# Tuning a nanobody against a Rothia Aha1-like domain

The starting design is a 126-residue nanobody that sets all three CDR loops against its target, an Activator of Hsp90 ATPase homologue 1/2-like C-terminal domain-containing protein from Rothia.

Target: MSVTKVPDEELLVFDHEIAADPKRVFTAYLDPSQLHRWYGPAGWRAQTDDLVVESVVGGIQRVRMVNDFDPGATCVLQSRFLAIEPYHELEYAEQLPNHLGEPSDILVYSRFRFHPETVITPEGVGEGTRITVEIGPMPPNVHEEIRTSWRSTFARLDALLTEHDDPEQEDASPEQTDDGPGQASDPR

Starting nanobody: QVQLQESGGGLVQAGGSLRLSCAASGSRFIYMDAGWYRQAPGKEREFVAGIDADGYTEYADSVKGRFTISRDNAKNTVYLQMNSLKPEDTAVYYCAVNFFSMYFTSLDDENKYDYWGQGTQVTVSS

Predicted starting complex, target first:
Amino acid sequence: MSVTKVPDEELLVFDHEIAADPKRVFTAYLDPSQLHRWYGPAGWRAQTDDLVVESVVGGIQRVRMVNDFDPGATCVLQSRFLAIEPYHELEYAEQLPNHLGEPSDILVYSRFRFHPETVITPEGVGEGTRITVEIGPMPPNVHEEIRTSWRSTFARLDALLTEHDDPEQEDASPEQTDDGPGQASDPR
Amino acid sequence: QVQLQESGGGLVQAGGSLRLSCAASGSRFIYMDAGWYRQAPGKEREFVAGIDADGYTEYADSVKGRFTISRDNAKNTVYLQMNSLKPEDTAVYYCAVNFFSMYFTSLDDENKYDYWGQGTQVTVSS
Repeated sequence: MSVTKVPDEELLVFDHEIAADPKRVFTAYLDPSQLHRWYGPAGWRAQTDDLVVESVVGGIQRVRMVNDFDPGATCVLQSRFLAIEPYHELEYAEQLPNHLGEPSDILVYSRFRFHPETVITPEGVGEGTRITVEIGPMPPNVHEEIRTSWRSTFARLDALLTEHDDPEQEDASPEQTDDGPGQASDPR
Repeated sequence: QVQLQESGGGLVQAGGSLRLSCAASGSRFIYMDAGWYRQAPGKEREFVAGIDADGYTEYADSVKGRFTISRDNAKNTVYLQMNSLKPEDTAVYYCAVNFFSMYFTSLDDENKYDYWGQGTQVTVSS
């Protein structure tokens, strides 16, 4: 119920549409082998060391991030699951990183809801998802920056899930495409 | 939008103390980094002290040990306690804030701050 206690003017709300069914999208959040490949904004990469996804209410999601241009610039994105409704909803309490890039006691709350949606692709009519995102509390003046950061994160999710949809990936070394990890909301 | 109101400036004798306050309104201060800057006539504005949303602080070398920055999140206020004041501390003091960044930037980077107060005059007499 944490996002529902956030005043409307301090709650960032937006949607993202993706050409993958809700089960695939939801699984990409909870499967560590997928999460590190899309989680994080442009300019940052998730690492596989110290990667934790304890997908139960009260469990921890922990992803260590490294800057693409400065390997000494790192931070840890850590959240606690507040709600898990399979294929429909995930809710988090996110710990903002401190000046050392470590989880702090300052919390921001987020909720992701996954709505089935019909999409049209080059291959025809298929099942997709509209992701509704709610994040707060944060002041209105930063909403656009945070939305943009999440859209760059979701662009990586889009790429991951379209790569997954064929029976056969491109064989050989190109499968080691750079994994652009997701981002915790930037709730300043 | 965030609005800042400084107070606590004035005239004080060398060796004295003042406490500046900066009250923020219009947004949740607990998510903000805050800083104090000062500008003397004919000089560039310079960093004095900063405090991030998590309570981490930085100070200019010229004020270390004499000034203390602090915050009261319940009052949406940042403070600058100035002790052992010198005539060289005479300046207009400005409060500045911005939303806490997920990725750390130095508190003395003037360009990080989105909102600035109008300033309060501090004059230290000999």

Residues are numbered sequentially along each chain, not by an antibody scheme. CDR1 lies against the target's Glu10, Ile106 and Pro137, and CDR2 meets the loop carrying Asn98 and His99. CDR3 stretches from the target's Met138, Pro139 and Val142 across to Trp44 and Cys75. All structures and binding outcomes here are computed, not measured.

## 1. R28T

In CDR1, Arg28 forms a salt bridge with the target's Glu10 and touches Pro137. With threonine there, the nanobody is predicted to bind more tightly, so R28T is carried forward.

Thr28 rests against the target's Glu10, Pro137, Met138 and Pro139. The binder's Ser27 now hydrogen-bonds to Glu10, and its Met32 reaches Pro139. A shorter side chain probably lets CDR1 settle closer, outweighing the lost salt bridge.

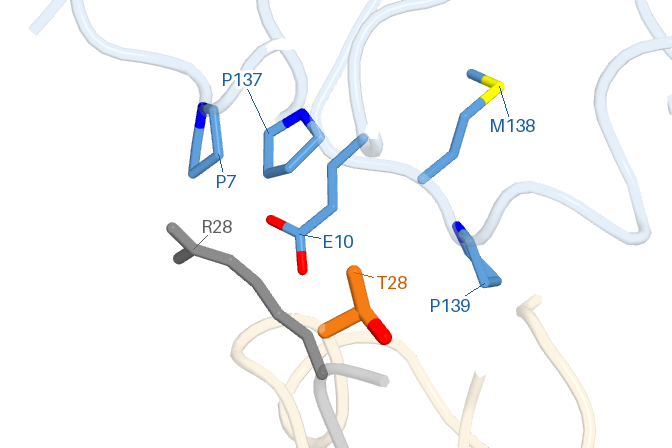
R28T near the target's Glu10 and Pro137 to Pro139, with the old side chain gray, the new one orange and target residues blue. The close-ups each come from a single predicted structure, whose polar contacts are dashed; the description keeps to bonds found in a majority of the models.

## 2. T28L and Y31L

Thr28 sits by the target's Glu10 and Pro137 to Pro139. Tyr31, also in CDR1, covers the target's Ile106, Val108 and Pro137 and hydrogen-bonds to the backbone of its Leu107. Putting leucine at both positions is predicted to weaken binding greatly, and neither is kept.

No reliable complex emerges. Both hydroxyls and an aromatic ring disappear together, so the loss cannot be pinned on either replacement.

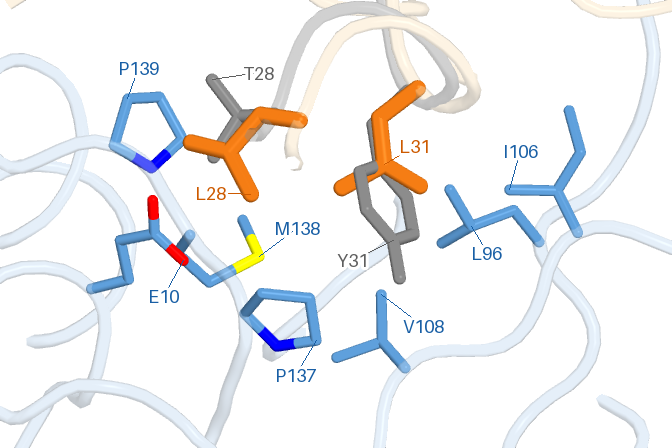
T28L and Y31L with the target's Glu10, Ile106, Val108 and Pro137.

## 3. S27Y

Ser27 in CDR1 hydrogen-bonds to the target's Glu10 through both backbone and side chain. The tyrosine variant is predicted to bind more weakly than the best design so far and is dropped.

The nanobody shifts, and Tyr27 lies on the target's Pro139 instead. The binder's Thr28 and Met32 both lose that proline. The bulky ring seems to trade away hydrogen bonds while displacing its neighbors.

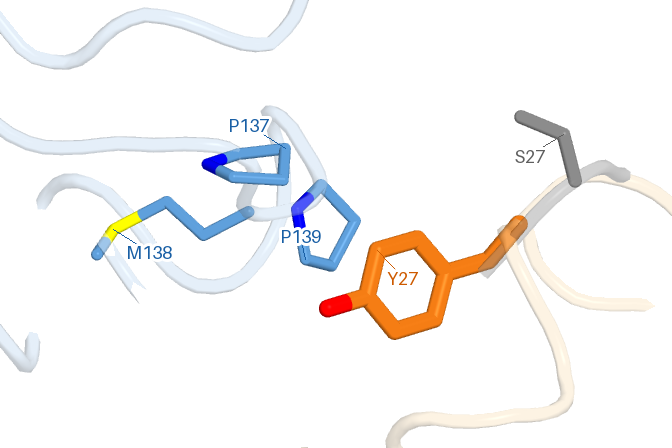
S27Y by the target's Pro137, Met138 and Pro139, with the old binder laid onto the new pose.

## 4. F104S

Phe104 in CDR3 leans on the target's His99. Serine gives weaker predicted binding, so phenylalanine stays.

Ser104 makes no consistent contact. The binder's Asp52 gains a hydrogen bond to the target's His99, but its Met102 loses the target's Leu77. A small polar residue probably offers too little nonpolar surface, or leaves the loop less settled.

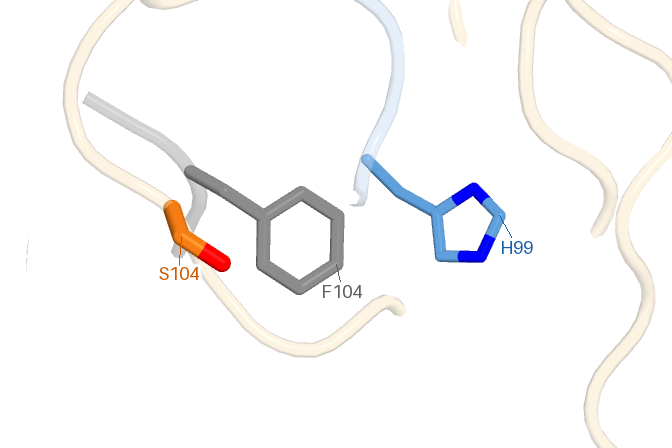
F104S beside the target's His99.

## 5. F99D and F104L

Phe99 in CDR3 contacts the target's Met138, Pro139, Val142 and Arg188, while Phe104 touches His99. This pair is predicted to bind far more weakly and is discarded.

The model cannot place the nanobody with confidence. A charge facing a mostly hydrophobic patch is a plausible cause, but this variant cannot separate it from the leucine.

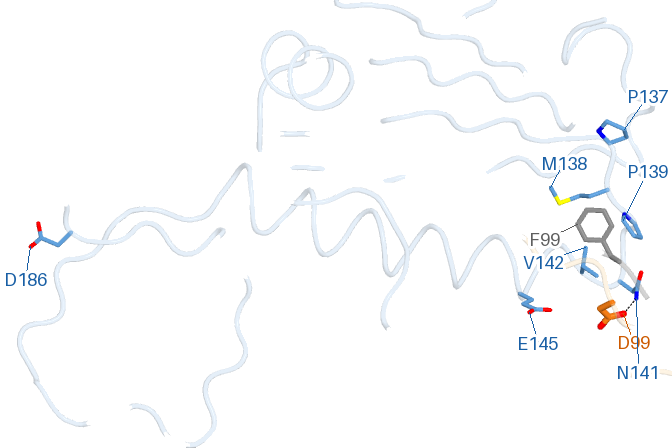
F99D with the target's Met138, Pro139 and Val142.

## 6. F99D

Here only Phe99, the ring on the target's Met138, Pro139 and Val142, is replaced. Predicted binding again falls sharply, and Phe99 remains.

There is no dependable pose, so aspartate alone is enough to do the damage. It likely leaves the patch uncovered, and burying a carboxylate there would cost its favorable interactions with water.

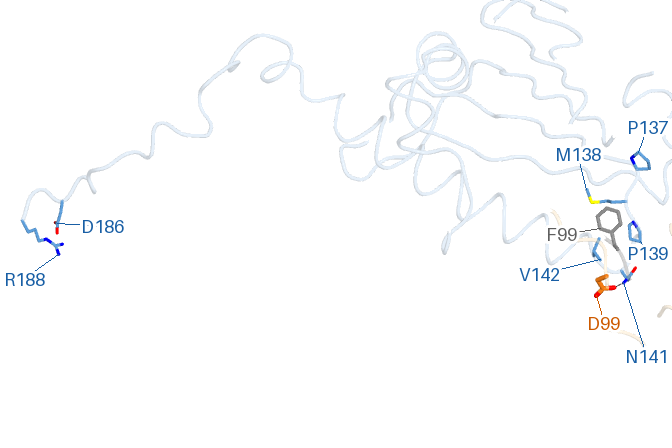
F99D amid the target's Met138, Pro139, Val142 and Arg188.

## 7. F99N and S101N

Phe99 covers that same patch, whereas Ser101 in CDR3 only grazes the target's Arg188. With asparagine at both, the nanobody is predicted to bind much more weakly, and the pair is set aside.

Again the placement is unreliable. Asparagine is neutral, which hints that losing the ring matters even without a charge, although S101N may contribute.

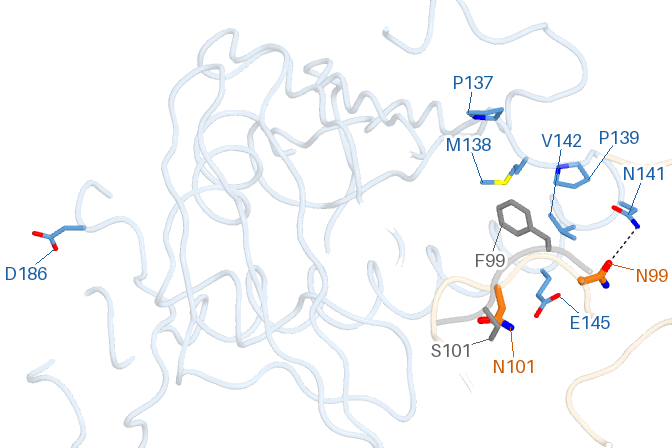
F99N and S101N with the target's Met138, Pro139 and Val142.

## 8. F99Y

This replacement adds a hydroxyl to Phe99, the ring against the target's Met138, Pro139 and Val142. The variant is predicted to bind more tightly and becomes the best design so far.

Tyr99 keeps those contacts, reaches the target's Ile146 and hydrogen-bonds to the backbone of Pro137, while giving up Arg188. Tyrosine probably suits the site because it preserves the hydrophobic cover and finds a partner for its polar tip.

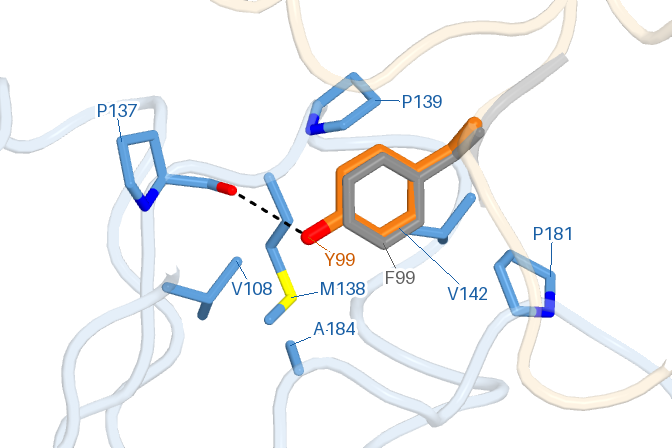
F99Y next to the target's Pro137, Met138, Pro139 and Val142.

## 9. Y31N and F104I

Tyr31 lies over the target's Ile106, Val108 and Pro137 and bonds to the backbone of its Leu107, while Phe104 meets His99. Much weaker binding is predicted, and neither replacement survives.

No trustworthy pose is found. Both variants that remove Tyr31 fare badly, suggesting that its ring matters in this arrangement, but each includes another change.

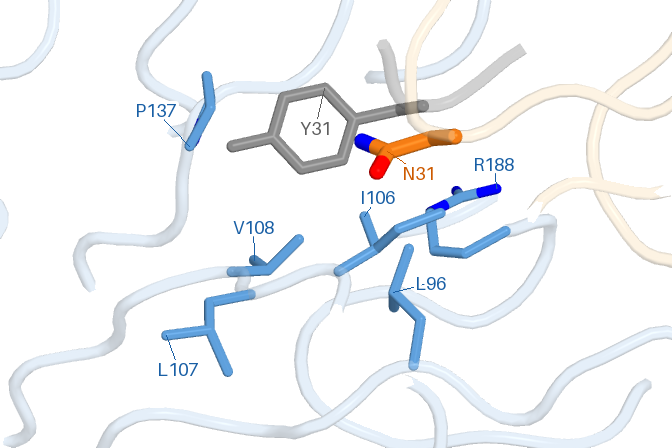
Y31N with the target's Ile106, Leu107, Val108 and Pro137.

## 10. Y103Q

Tyr103 in CDR3 rests on the target's Trp44 and Asp179. Glutamine is predicted to bind more weakly, so tyrosine is retained.

Gln103 finds no lasting partner and the nanobody moves. CDR2 gains hydrogen bonds to the target's Asn98 and His99, but the binder's Met102 loses the target's Met65 and Leu77. The ring against Trp44 may help hold this stretch of CDR3 on the strands.

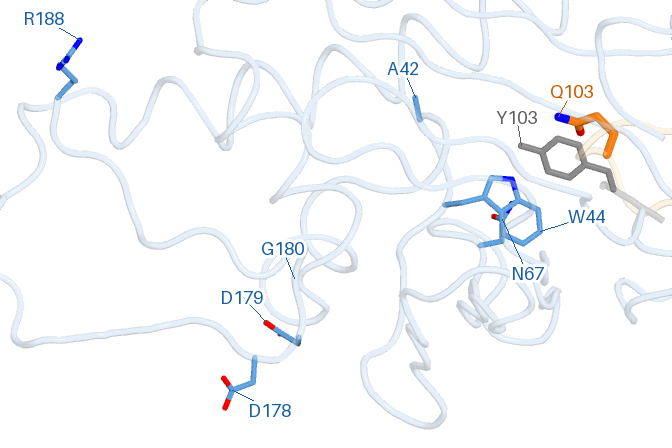
Y103Q near the target's Trp44 and Asp179.

## 11. T28D and M102P

Thr28 adjoins the target's Glu10, and Met102 in CDR3 nestles among the target's Pro41, Trp44, Met65, Cys75 and Leu77. The combination is predicted to bind far more weakly and is not kept.

The modelled arrangement is too uncertain to read. Aspartate could repel Glu10, while proline lacks methionine's reach and constrains the backbone. Either could be responsible.

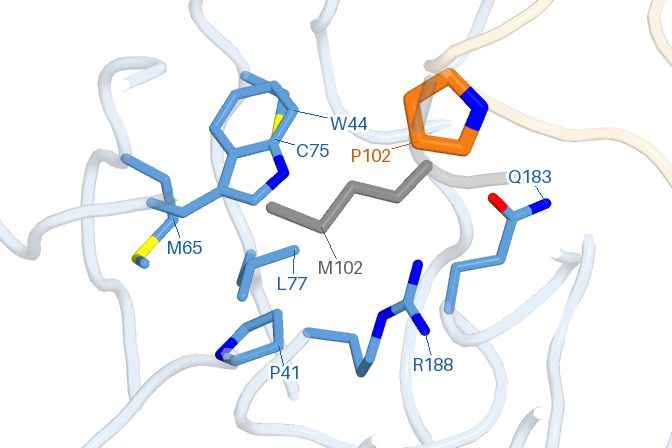
M102P among the target's Pro41, Trp44, Met65, Cys75 and Leu77, with the variant laid onto the earlier design's pose.

## 12. A53S

Ala53 in CDR2 just brushes the target's Ile106. Predicted binding is essentially unchanged with serine, and alanine stays.

Ser53 makes the same marginal contact, so its hydroxyl apparently has little to offer or disturb.

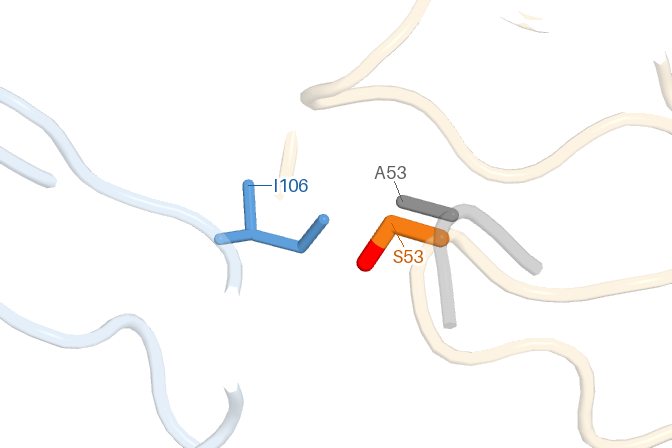
A53S beside the target's Ile106.

## 13. M32L

Met32 in CDR1 touches the target's Pro139. Leucine is predicted to bind more tightly and joins R28T and F99Y in the best design so far.

The pose shifts, placing Leu32 against the target's Leu96 and Ile106. The binder's Thr28 takes over from Ser27 in hydrogen-bonding to the target's Glu10 and also reaches Pro7. Branched leucine plausibly fits these aliphatic partners well, though the rearrangement may share the credit.

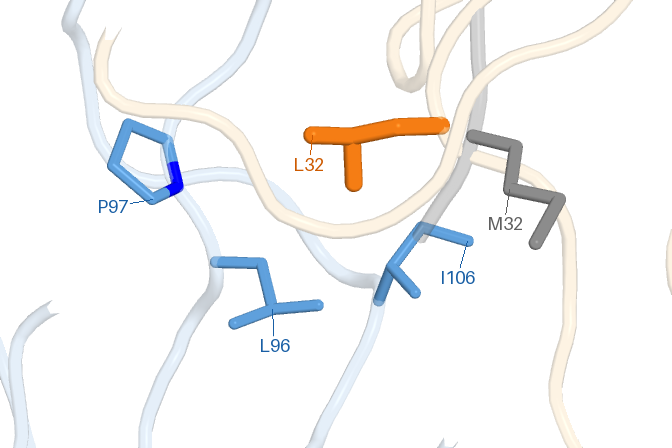
M32L with the target's Leu96, Pro97 and Ile106, with the old binder laid onto the new pose.

## 14. F29A and F104P

In the shifted pose, Phe29 of CDR1 contacts the target's Glu10 and Pro137 to Pro139. Phe104 spans the target's Trp44, Cys75 and the loop around His99. The variant is predicted to bind more tightly, and both replacements are carried forward.

Ala29 still touches the target's Pro137 and Pro139, while Pro104 meets Ala73 and Leu100. The binder's Ser27 regains a hydrogen bond to Glu10, and its Met102 gains the target's Pro41 and Met65. Less bulk may let both loops seat better, and proline may stiffen CDR3 as serine could not. Their separate contributions are unknown.

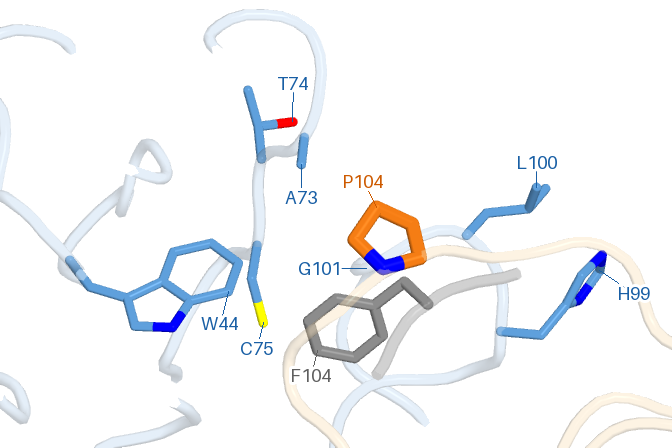
F104P among the target's Trp44, Ala73, Cys75, His99 and Leu100.

## 15. T28M and Y115S

Thr28 hydrogen-bonds to the target's Glu10, and Tyr115 in CDR3 lies against and hydrogen-bonds to the target's Asn141. Predicted binding drops steeply, so both replacements are rejected.

Met28 has no stable contact, and Ser115 scarcely reaches Asn141. The binder's Ser27 also loses its bond to Glu10, while its Ile30 moves onto the target's Pro137 to Pro139. Losing polar anchors at both sites probably explains the drop, though neither replacement is tested alone.

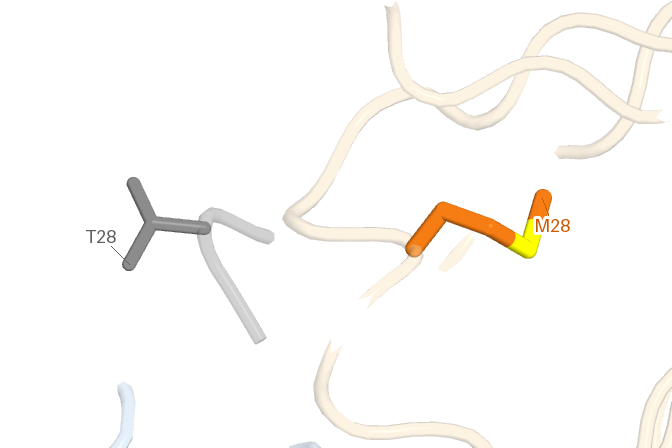
T28M with the old binder laid onto the new pose and no target residue close enough to draw.

## What the predictions favor

The best design overall is variant 14, carrying R28T, F29A, M32L, F99Y and F104P. It is predicted to bind far more tightly than the start, with a confidently modelled interface.

Final nanobody: QVQLQESGGGLVQAGGSLRLSCAASGSTAIYLDAGWYRQAPGKEREFVAGIDADGYTEYADSVKGRFTISRDNAKNTVYLQMNSLKPEDTAVYYCAVNYFSMYPTSLDDENKYDYWGQGTQVTVSS

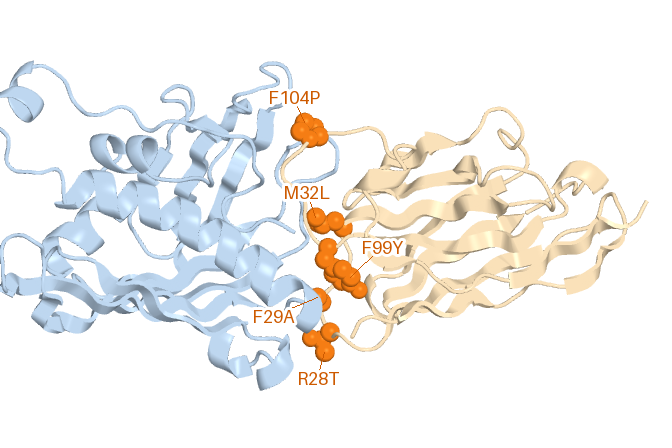
The final complex, with the target pale blue, the binder pale orange and side chains that differ from the start as orange spheres.

In CDR1, the predictions favor small hydroxyl residues at 27 and 28 facing the target's Glu10, and leucine at 32 against its Leu96 and Ile106. In CDR3, they favor an aromatic at 99 by the target's Pro139, preferably tyrosine, and Tyr103 against its Trp44. Alanine at 29 and proline at 104 are supported only as a pair.

The binder's Met102 occupies the hydrophobic cluster around the target's Met65 and Leu77, its Tyr115 bonds to Asn141, and its Asp52 and Asp54 bond to the target's His99 and Asn98. These look worth preserving, though none is tested alone.

The clearest thing to avoid is aspartate at binder position 99. The predictions also disfavor a bulky ring at 27, glutamine at 103 and serine at 104. Overall, they favor nonpolar cover on the target's hydrophobic patches, with polar groups placed where a hydrogen-bond partner is within reach.